Q: What chemical problem does this site pose?

A: The target, a RING-type E3 ubiquitin transferase, presents strands rich in hydrophobic side chains, bordered by polar and charged loops. A nanobody must cover the greasy surface while satisfying any polar groups it buries. All structures and binding effects here come from a prediction model, not from laboratory measurement.

Q: We begin from these sequences, numbered sequentially along each chain rather than by an antibody scheme.

Target: MACVGRTKECTIVPSNHYGPIPGVPVGATWKFRVQVSEAGVHRPHVGGIHGRSNDGAYSLVLAGGFEDEVDRGDEFTYTGSGGRDLSGNKRIGEHSFDQTLTHMNRALALNCDAPLDDKNGAESKNWRAGKPVRVVRSSKGRRISKYAPEEGNRYDGIYKVNIVLLFVLENINNKVLFLLQNLLI

Starting nanobody: QVQLQESGGGLVQAGGSLRLSCAASEHPSKSYFLGWFRQAPGKEREFVAAIIVLTDSTYYADSVKGRFTISRDNAKRTQYLQMSSLKPEDTAVYYCAAASGGGDLPSPESYNYWGQGTQVTVSS

The predicted pose of the binder on its target:
């Protein structure tokens, strides 16, 4: 422990670790994002995806940021980061900027077991062969998902990216949509 | 090979309604989108509506918003275009289309499979 009263970092595994965190069971719940980070499950305190654009994604948080997300429990769609209006006129969950296969969207897409096409996306033939993603459901997601916890943040286990879909709306907006599936039901 | 077949076109009075159907011989893929386009005489083919299969999110050209509804029945491999409050300017050949993979929803070039078209004529 470096400092009393400061954020602790998980040292059991490196920050680029794929798969479950030793000692953290599926169903573990934390009130605050900083505790999820300290457990090593999802390191960013704010960001929805943790990954590297030249490697892959290690974890994500479902927090209900986009109105078009569909959550069926053992599978869900995830709308890529970006595409939010940051001006004073924004509405939460609205799409106002291009979403591209860059940064964290690219990291997540690289987990899919298929060649990544920057124009057409990817569809795996065997989604179980993809890289694992630790999934946390936040209570903030309750407006769109009946599977979100009533409070706090819950680690819901390993999912894998089956599909990456890229499409353009009205000739000016790109969208990136991911379909993720639970490895263990 | 995916084949698309429209039905339900015809002659209708202004203010009336029609429902177009489009049956597919098989699903193009799990990650596809479906669309409707139309082409009036002397005009270019224009986008009408689209639906994203993964989320059932729908999108419409401004000229038809509030009057047309795209939907689908996955079990029947069929999409529908419900048209209401029809106007003479809606007169066109209507085409259903499907895209396997990503692309530009309003752009005909993004769609890999096309029906042969069905005529809709709206009389005044």
């Amino acid at each position: 422990m470096a400092c009393v009263g400061r954020t602790k970092e998980c040292t059991i595994v490196p920050s680029n670790h794929y798969g479950p965190i030793p000692g953290v069971p599926v169903g573990a719940t934390w009130k605050f994002r900083v505790q999820v980070s300290e457990a090593g499950v999802h390191r960013p305190h704010v960001g929805g995806i943790h990954g590297r654009s030249n490697d892959g994604a290690y974890s994500l948080v479902l927090a209900g940021g986009f109105e078009d997300e569909v959550d069926r429990g053992d599978e869900f769609t995830y709308t890529g980061s970006g595409g939010r209006d940051l001006s004073g006129n924004k509405r939460i969950g609205e799409h106002s900027f291009d979403q591209t296969l860059t940064h964290m969207n690219r990291a997540l897409a690289l987990n899919c077991d298929a060649p990544l096409d920057d124009k057409n996306g990817a569809e795996s033939k065997n989604w179980r062969a993809g890289k694992p993603v630790r999934v946390v459901r936040s209570s903030k997601g309750r407006r769109i998902s009946k599977y979100a916890p009533e409070e706090g943040n819950r680690y819901d286990g390993i999912y894998k990216v089956n599909i990456v879909l890229l499409f353009v709306l009205e000739n000016i907006n790109n969208k990136v949509l991911f379909l993720l599936q639970n490895l263990l039901i | 090979q995916v084949q698309l077949q429209e039905s339900g076109g015809g002659l209708v009075q202004a203010g009336g309604s029609l429902r177009l159907s489009c049956a597919a011989s098989e699903h193009p893929s799990k990650s596809y989108f479906l669309g409707w386009f139309r082409q009036a005489p002397g005009k270019e083919r224009e986008f009408v509506a689209a639906i994203i299969v993964l989320t059932d999110s729908t999108y419409y050209a401004d000229s038809v918003k509030g009057r047309f509804t795209i939907s689908r029945d996955n079990a029947k491999r069929t999409q529908y275009l419900q048209m209401s409050s029809l106007k003479p300017e809606d007169t066109a050949v209507y085409y259903c289309a499907a895209a396997s993979g990503g692309g530009d929803l309003p752009s005909p070039e993004s769609y890999n499979y096309w029906g042969q078209g069905t005529q809709v004529t709206v009389s005044s």

What does the first design, G102V with L105M in CDR3, do?

A: It comes out behind in the prediction. Binder Leu105 originally rests on target Phe167 and Leu169, with a backbone hydrogen bond to Val168, while Gly102 skims Asn120, Leu165 and Leu166. The variant cannot be placed reliably, so its contacts offer no explanation.

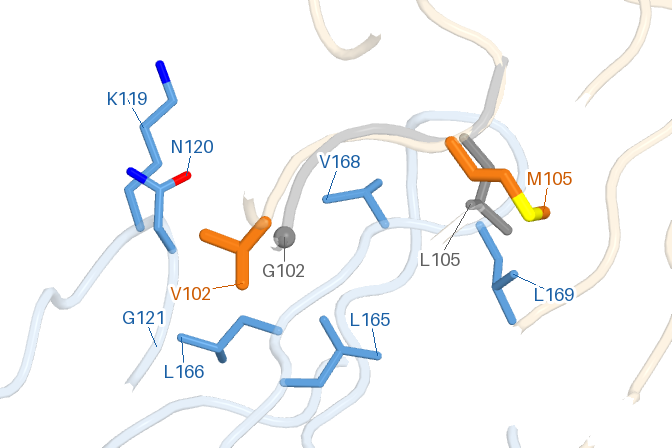
G102V and L105M overlaid on the earlier pose near target Asn120, Leu165 and Leu169, with old side chains gray, new ones orange and target residues blue. Here and below, any dashes link polar atoms that lie close in one sampled model; the text follows the consensus of the predictions, so the two can differ.

Q: What about S29N in CDR1 with L54Q in CDR2?

A: The pair is predicted to be harmful. Binder Leu54 touches target Ile163, Leu165 and Leu177, whereas Gln54 keeps only Leu177. A polar amide probably suits that greasy patch less well. Position 29 makes no lasting contact either way.

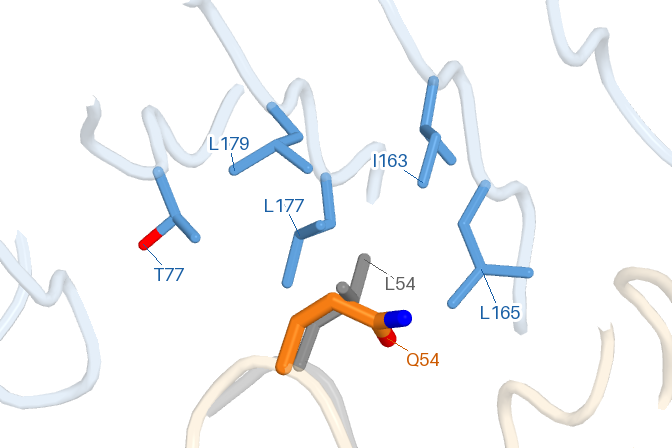
L54Q beside target Ile163, Leu165 and Leu177.

Q: And K30R in CDR1 with L105W?

A: This design underperforms badly in silico. Binder Lys30 originally meets target Glu123, and Leu105 lies against Phe167 and Leu169. Tryptophan may be too bulky there, but the variant has no dependable placement to confirm it.

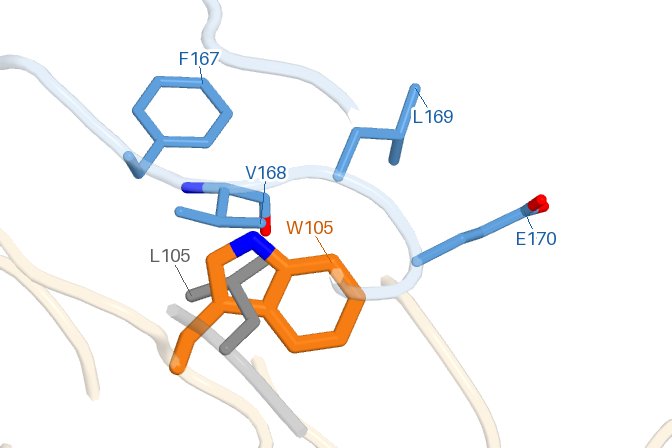
L105W near target Phe167, Val168 and Leu169.

Q: How do G101R and D104N, both in CDR3, fare?

A: They come out ahead in the prediction, and this design becomes the parent sequence. Where Gly101 grazes target Leu165, Arg101 leans on Asn120. Binder Asn104 keeps the aspartate's contact with target Val168, and shedding a charge beside that hydrophobic residue may help.

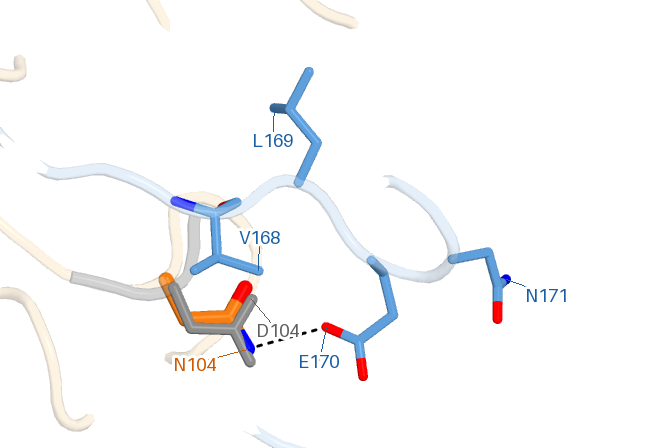
D104N beside target Val168 and Glu170.

Q: What follows from L54K with P106Y in CDR3?

A: The design falls far behind in the prediction. In the parent sequence, Leu54 contacts target Ile163 and Leu177, and Pro106 brushes Val168, Leu169 and Glu170. The new pose is uncertain, though burying lysine's charge in a hydrophobic patch is a plausible cost.

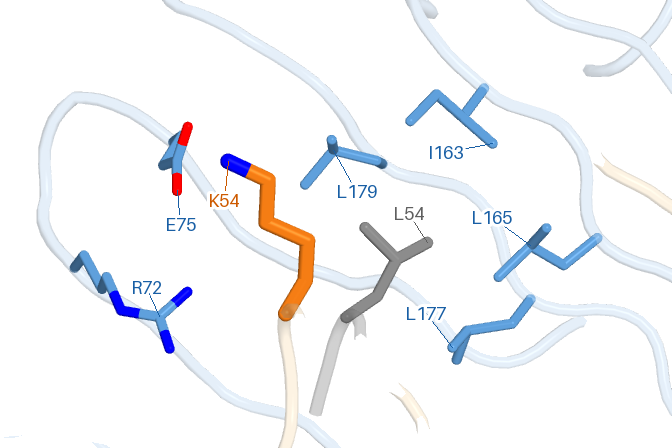
L54K near target Ile163, Leu165 and Leu177.

Q: What about S57T in CDR2 with the reversal R101G?

A: Together they are predicted to be harmless but no help, so the parent sequence stays. Binder Thr57 meets target Asp68 more fully than serine does, while Gly101 only grazes Asn120 and Leu165. This hints that Asn104 matters more than Arg101, unless Thr57 offsets a loss.

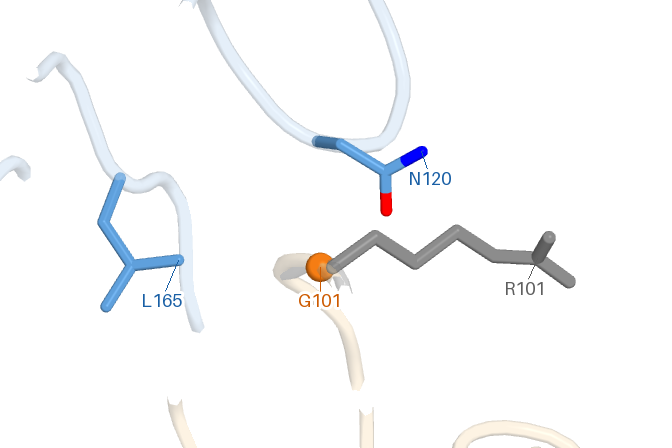
R101G beside target Asn120 and Leu165.

Q: And Y32I in CDR1 with N104K?

A: That design underperforms in silico. Binder Tyr32 hydrogen-bonds to target Glu123 and covers Ile163 and Leu165, but isoleucine, lacking the hydroxyl and ring, keeps only Leu165. Lys104 still touches target Val168. The binder gains a backbone bond from Gly102 to Asn120, yet Leu54 and Thr55 leave Leu177.

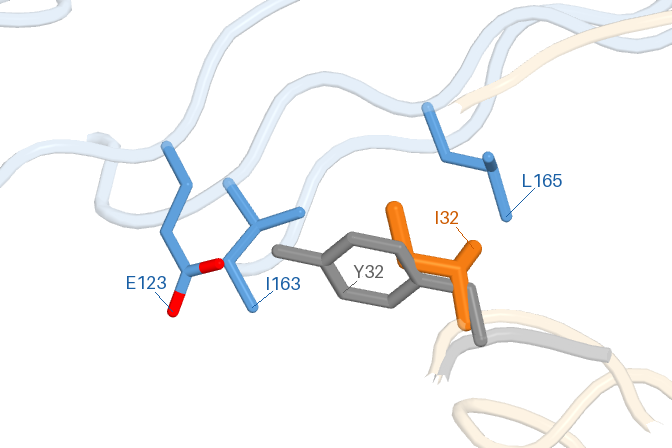
Y32I beside target Glu123, Ile163 and Leu165.

Q: How does Y59W in CDR2 do with G102D?

A: The combination is predicted to be harmful. Binder Trp59 touches target Leu169 as tyrosine does. Asp102 turns glycine's glancing contacts into closer ones and hydrogen-bonds to the backbone of target Gly121 and Leu166. However, binder Gly103 loses its backbone bond to Leu166, which may outweigh those gains.

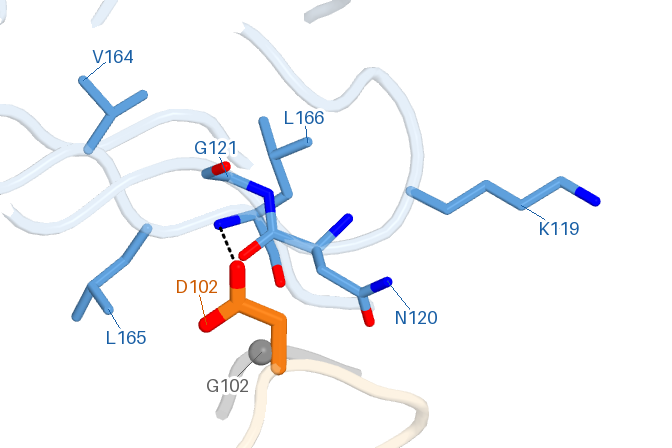
G102D among target Asn120, Gly121 and Leu166.

Q: What happens with T55H in CDR2 and G102L?

A: They come out behind in the prediction. Binder Thr55 nestles among target Val70, Thr77 and Leu177, while His55 keeps Thr77, reaches Leu179 and makes a backbone hydrogen bond with Arg72. Leu102 meets target Ala122, Glu123, Ile163 and Leu165. The pose shifts, perhaps to fit the added bulk, and binder Tyr32 leaves Ile163 and Leu165.

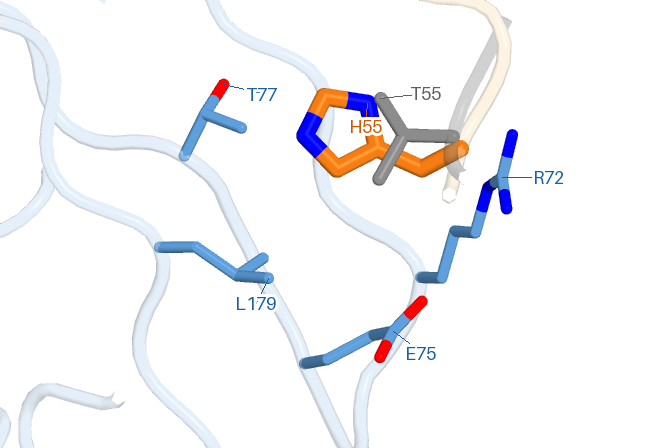
T55H near target Arg72, Thr77 and Leu179, with the old binder overlaid on the new pose.

Q: And R101S, G102L and L105A together?

A: This design underperforms by a wide margin in silico. Binder Ser101 gives up target Asn120, and Leu102 presses on Asn120, Gly121 and Ala122. Ala105 hardly reaches Phe167 and loses Leu169. The backbone bonds from Gly103 to target Leu166 and Val168 vanish, as does the one from position 105. CDR3 seems to lose its grip on the strand, despite a new salt bridge from binder Lys30 to Glu123.

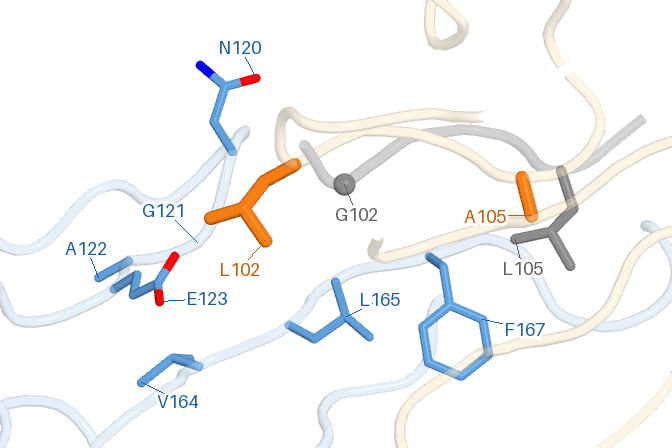
G102L and L105A near target Asn120, Gly121, Ala122 and Phe167.

Q: What about S31I in CDR1, I52L in CDR2 and L105I?

A: The trio outperforms the parent sequence in silico and replaces it. The contacts do not show why. Binder position 31 stays clear of the target, Leu52 still touches Phe167, and Ile105 keeps Phe167, Leu169 and the backbone bond to Val168. Isoleucine's liking for extended backbones might contribute.

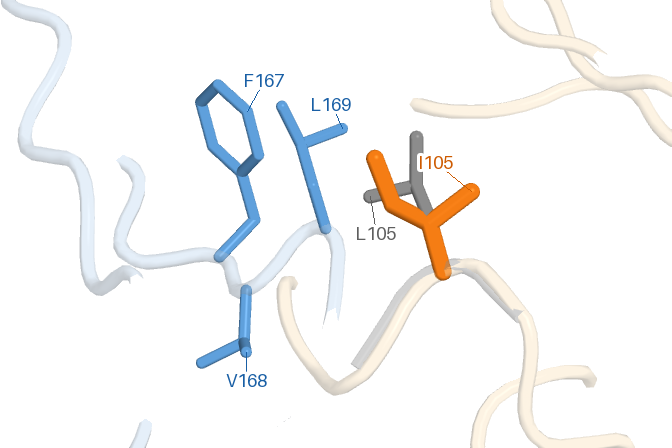
L105I against target Phe167, Val168 and Leu169.

Q: How do Y32R, T55S and N104Y fare?

A: They are predicted to be harmful. Binder Arg32 forms a salt bridge with target Glu123 and keeps Ile163 and Leu165, but Lys30 loses Glu123. Tyr104 lies on target Val168 and Leu169, where asparagine only skims Val168 and Asn171. Ser55, without threonine's methyl, merely brushes Val70, Thr77 and Leu177, a possible source of the loss.

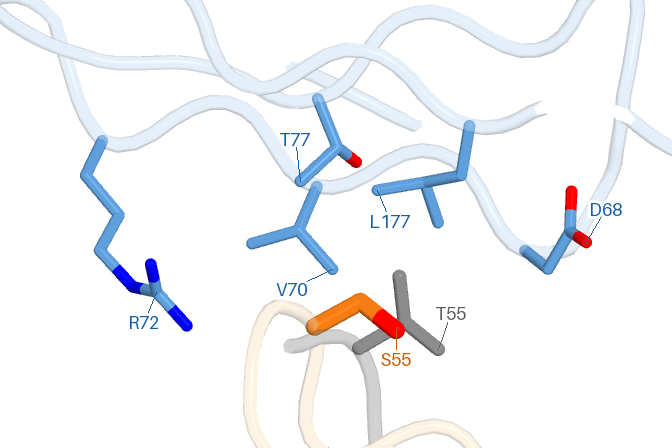
T55S among target Val70, Thr77 and Leu177.

Q: And Y59F, N104D and I105Y?

A: That design comes out far behind in the prediction. Binder Phe59 keeps target Leu169, and Asp104 returns a charge to the side of Val168. Tyr105 touches Val168 and Leu169 but loses Phe167 and the backbone bond, suggesting that a large ring disturbs the strand pairing.

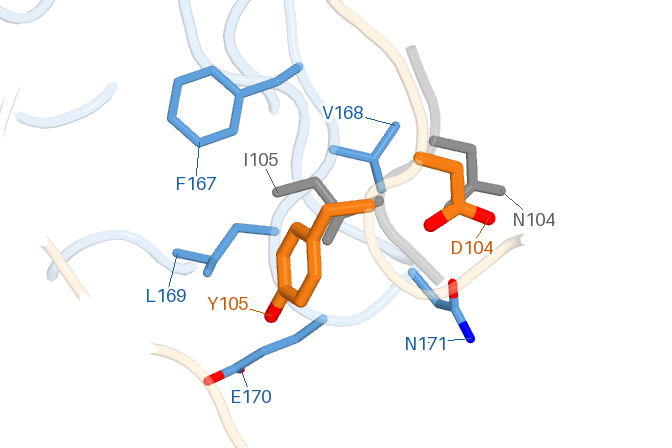
I105Y and N104D along target Phe167, Val168 and Leu169.

Q: What does Y32R do alongside G102R?

A: The pair is predicted to be very harmful. Binder Arg32 again forms a salt bridge with target Glu123, but loses Ile163. Arg102 rests on target Leu166, which glycine only grazes, and Gly103's backbone bond to that residue disappears. A side chain at 102 may hinder the loop's close approach.

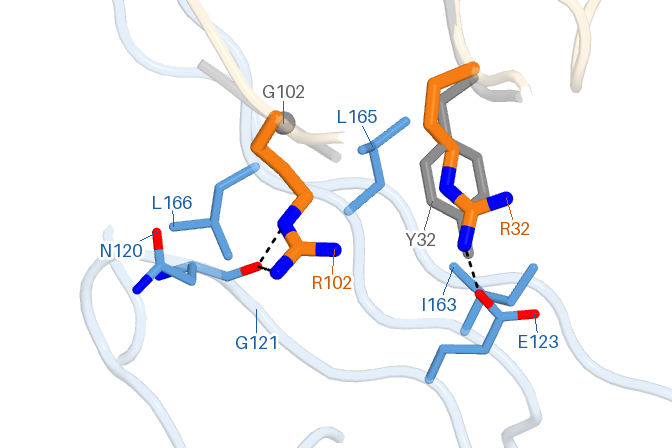
Y32R and G102R near target Glu123, Leu165 and Leu166.

Q: What about L52D and V53T in CDR2?

A: This design comes out ahead in the prediction and becomes the parent sequence. Binder Asp52 gives up leucine's contact with target Phe167 and only skims Leu165 and Leu177, while position 53 still makes no steady contact. The pose shifts: binder framework residue Phe47 takes up Phe167, Leu54 reaches Leu179, and Ser57 hydrogen-bonds to Lys175, though Lys30, Tyr32 and Phe33 each lose a contact. The gain probably reflects this repositioning, and neither mutation can be credited alone.

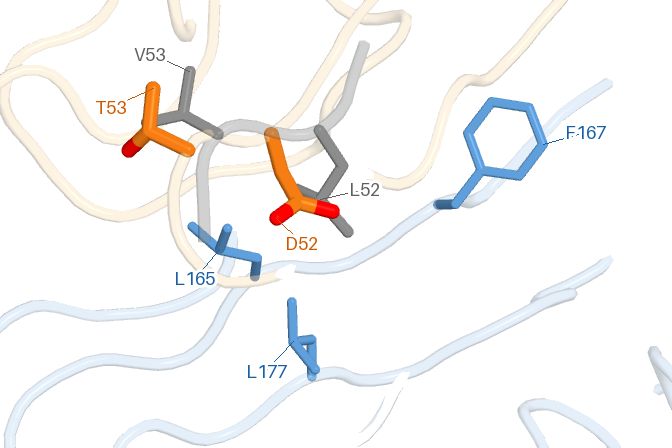
L52D and V53T near target Leu165, Phe167 and Leu177.

Q: And S57R with G103D?

A: They underperform severely in silico. In the parent sequence, Ser57 hydrogen-bonds to target Lys175, and Gly103 pairs with the backbone of Asn120 and Leu166. Arginine might repel the lysine and aspartate might crowd the pairing, but the variant's placement is too uncertain to tell.

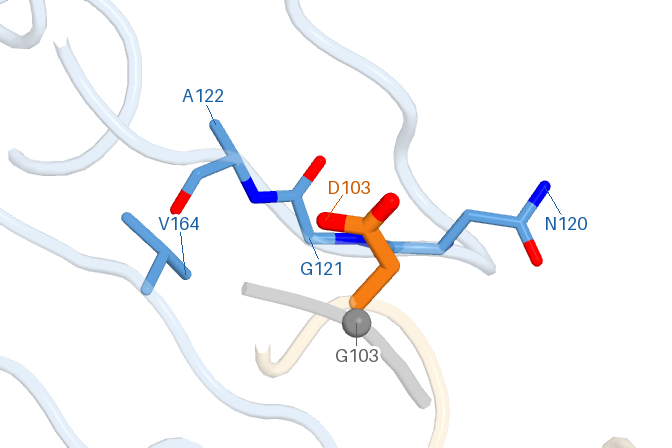
G103D overlaid on the earlier pose near target Asn120, Gly121 and Ala122.

Q: Which design is best overall?

A: The one carrying S31I, I52D, V53T, G101R, D104N and L105I relative to the start. It comes out far ahead of the starting nanobody in the prediction, with a confidently modelled interface.

Final nanobody: QVQLQESGGGLVQAGGSLRLSCAASEHPSKIYFLGWFRQAPGKEREFVAAIDTLTDSTYYADSVKGRFTISRDNAKRTQYLQMSSLKPEDTAVYYCAAASRGGNIPSPESYNYWGQGTQVTVSS

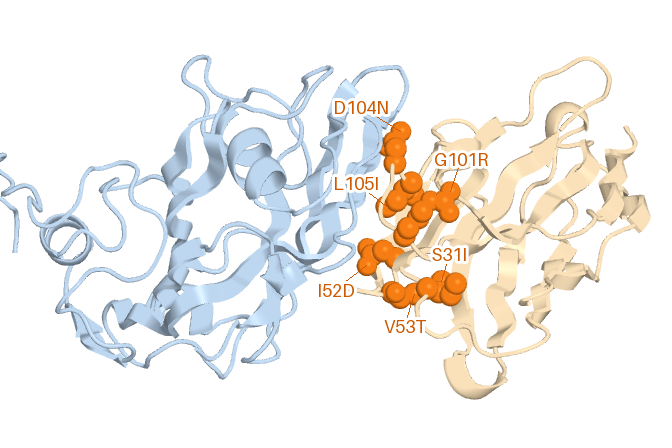
The final complex, with the target pale blue, the binder pale orange and side chains that differ from the start as orange spheres.

Q: What does this target want from a binder?

A: The predictions favor a CDR3 that pairs with the target's backbone. In the final model, binder Gly103 bonds to Asn120 and Leu166, Asn104 to Val168, and Ile105 to Leu166. That points to glycine at 102 and 103, a neutral amide at 104 and a branched aliphatic side chain at 105.

They also favor hydrophobic cover for the strands. Binder Phe47, Tyr59, Ile105 and Pro106 surround target Phe167, while Tyr32 covers Ile163 and Phe33 covers Leu165. Leu54 lies on Leu177 and Leu179, and Thr55 fits among Val70, Thr77 and Leu177. At the rim, binder Ser57 and Tyr59 offer hydrogen bonds to target Lys175, and position 52 tolerates aspartate in the shifted pose.

Designs fare worse in the predictions with any side chain tried at 102, polar replacements at 54, large rings or alanine at 105, or substitutes for Tyr32 and Thr55. Since these mutations always come with others, each warning is an inference. Extra contacts appear to be a poor trade when they cost backbone pairing or hydrophobic cover.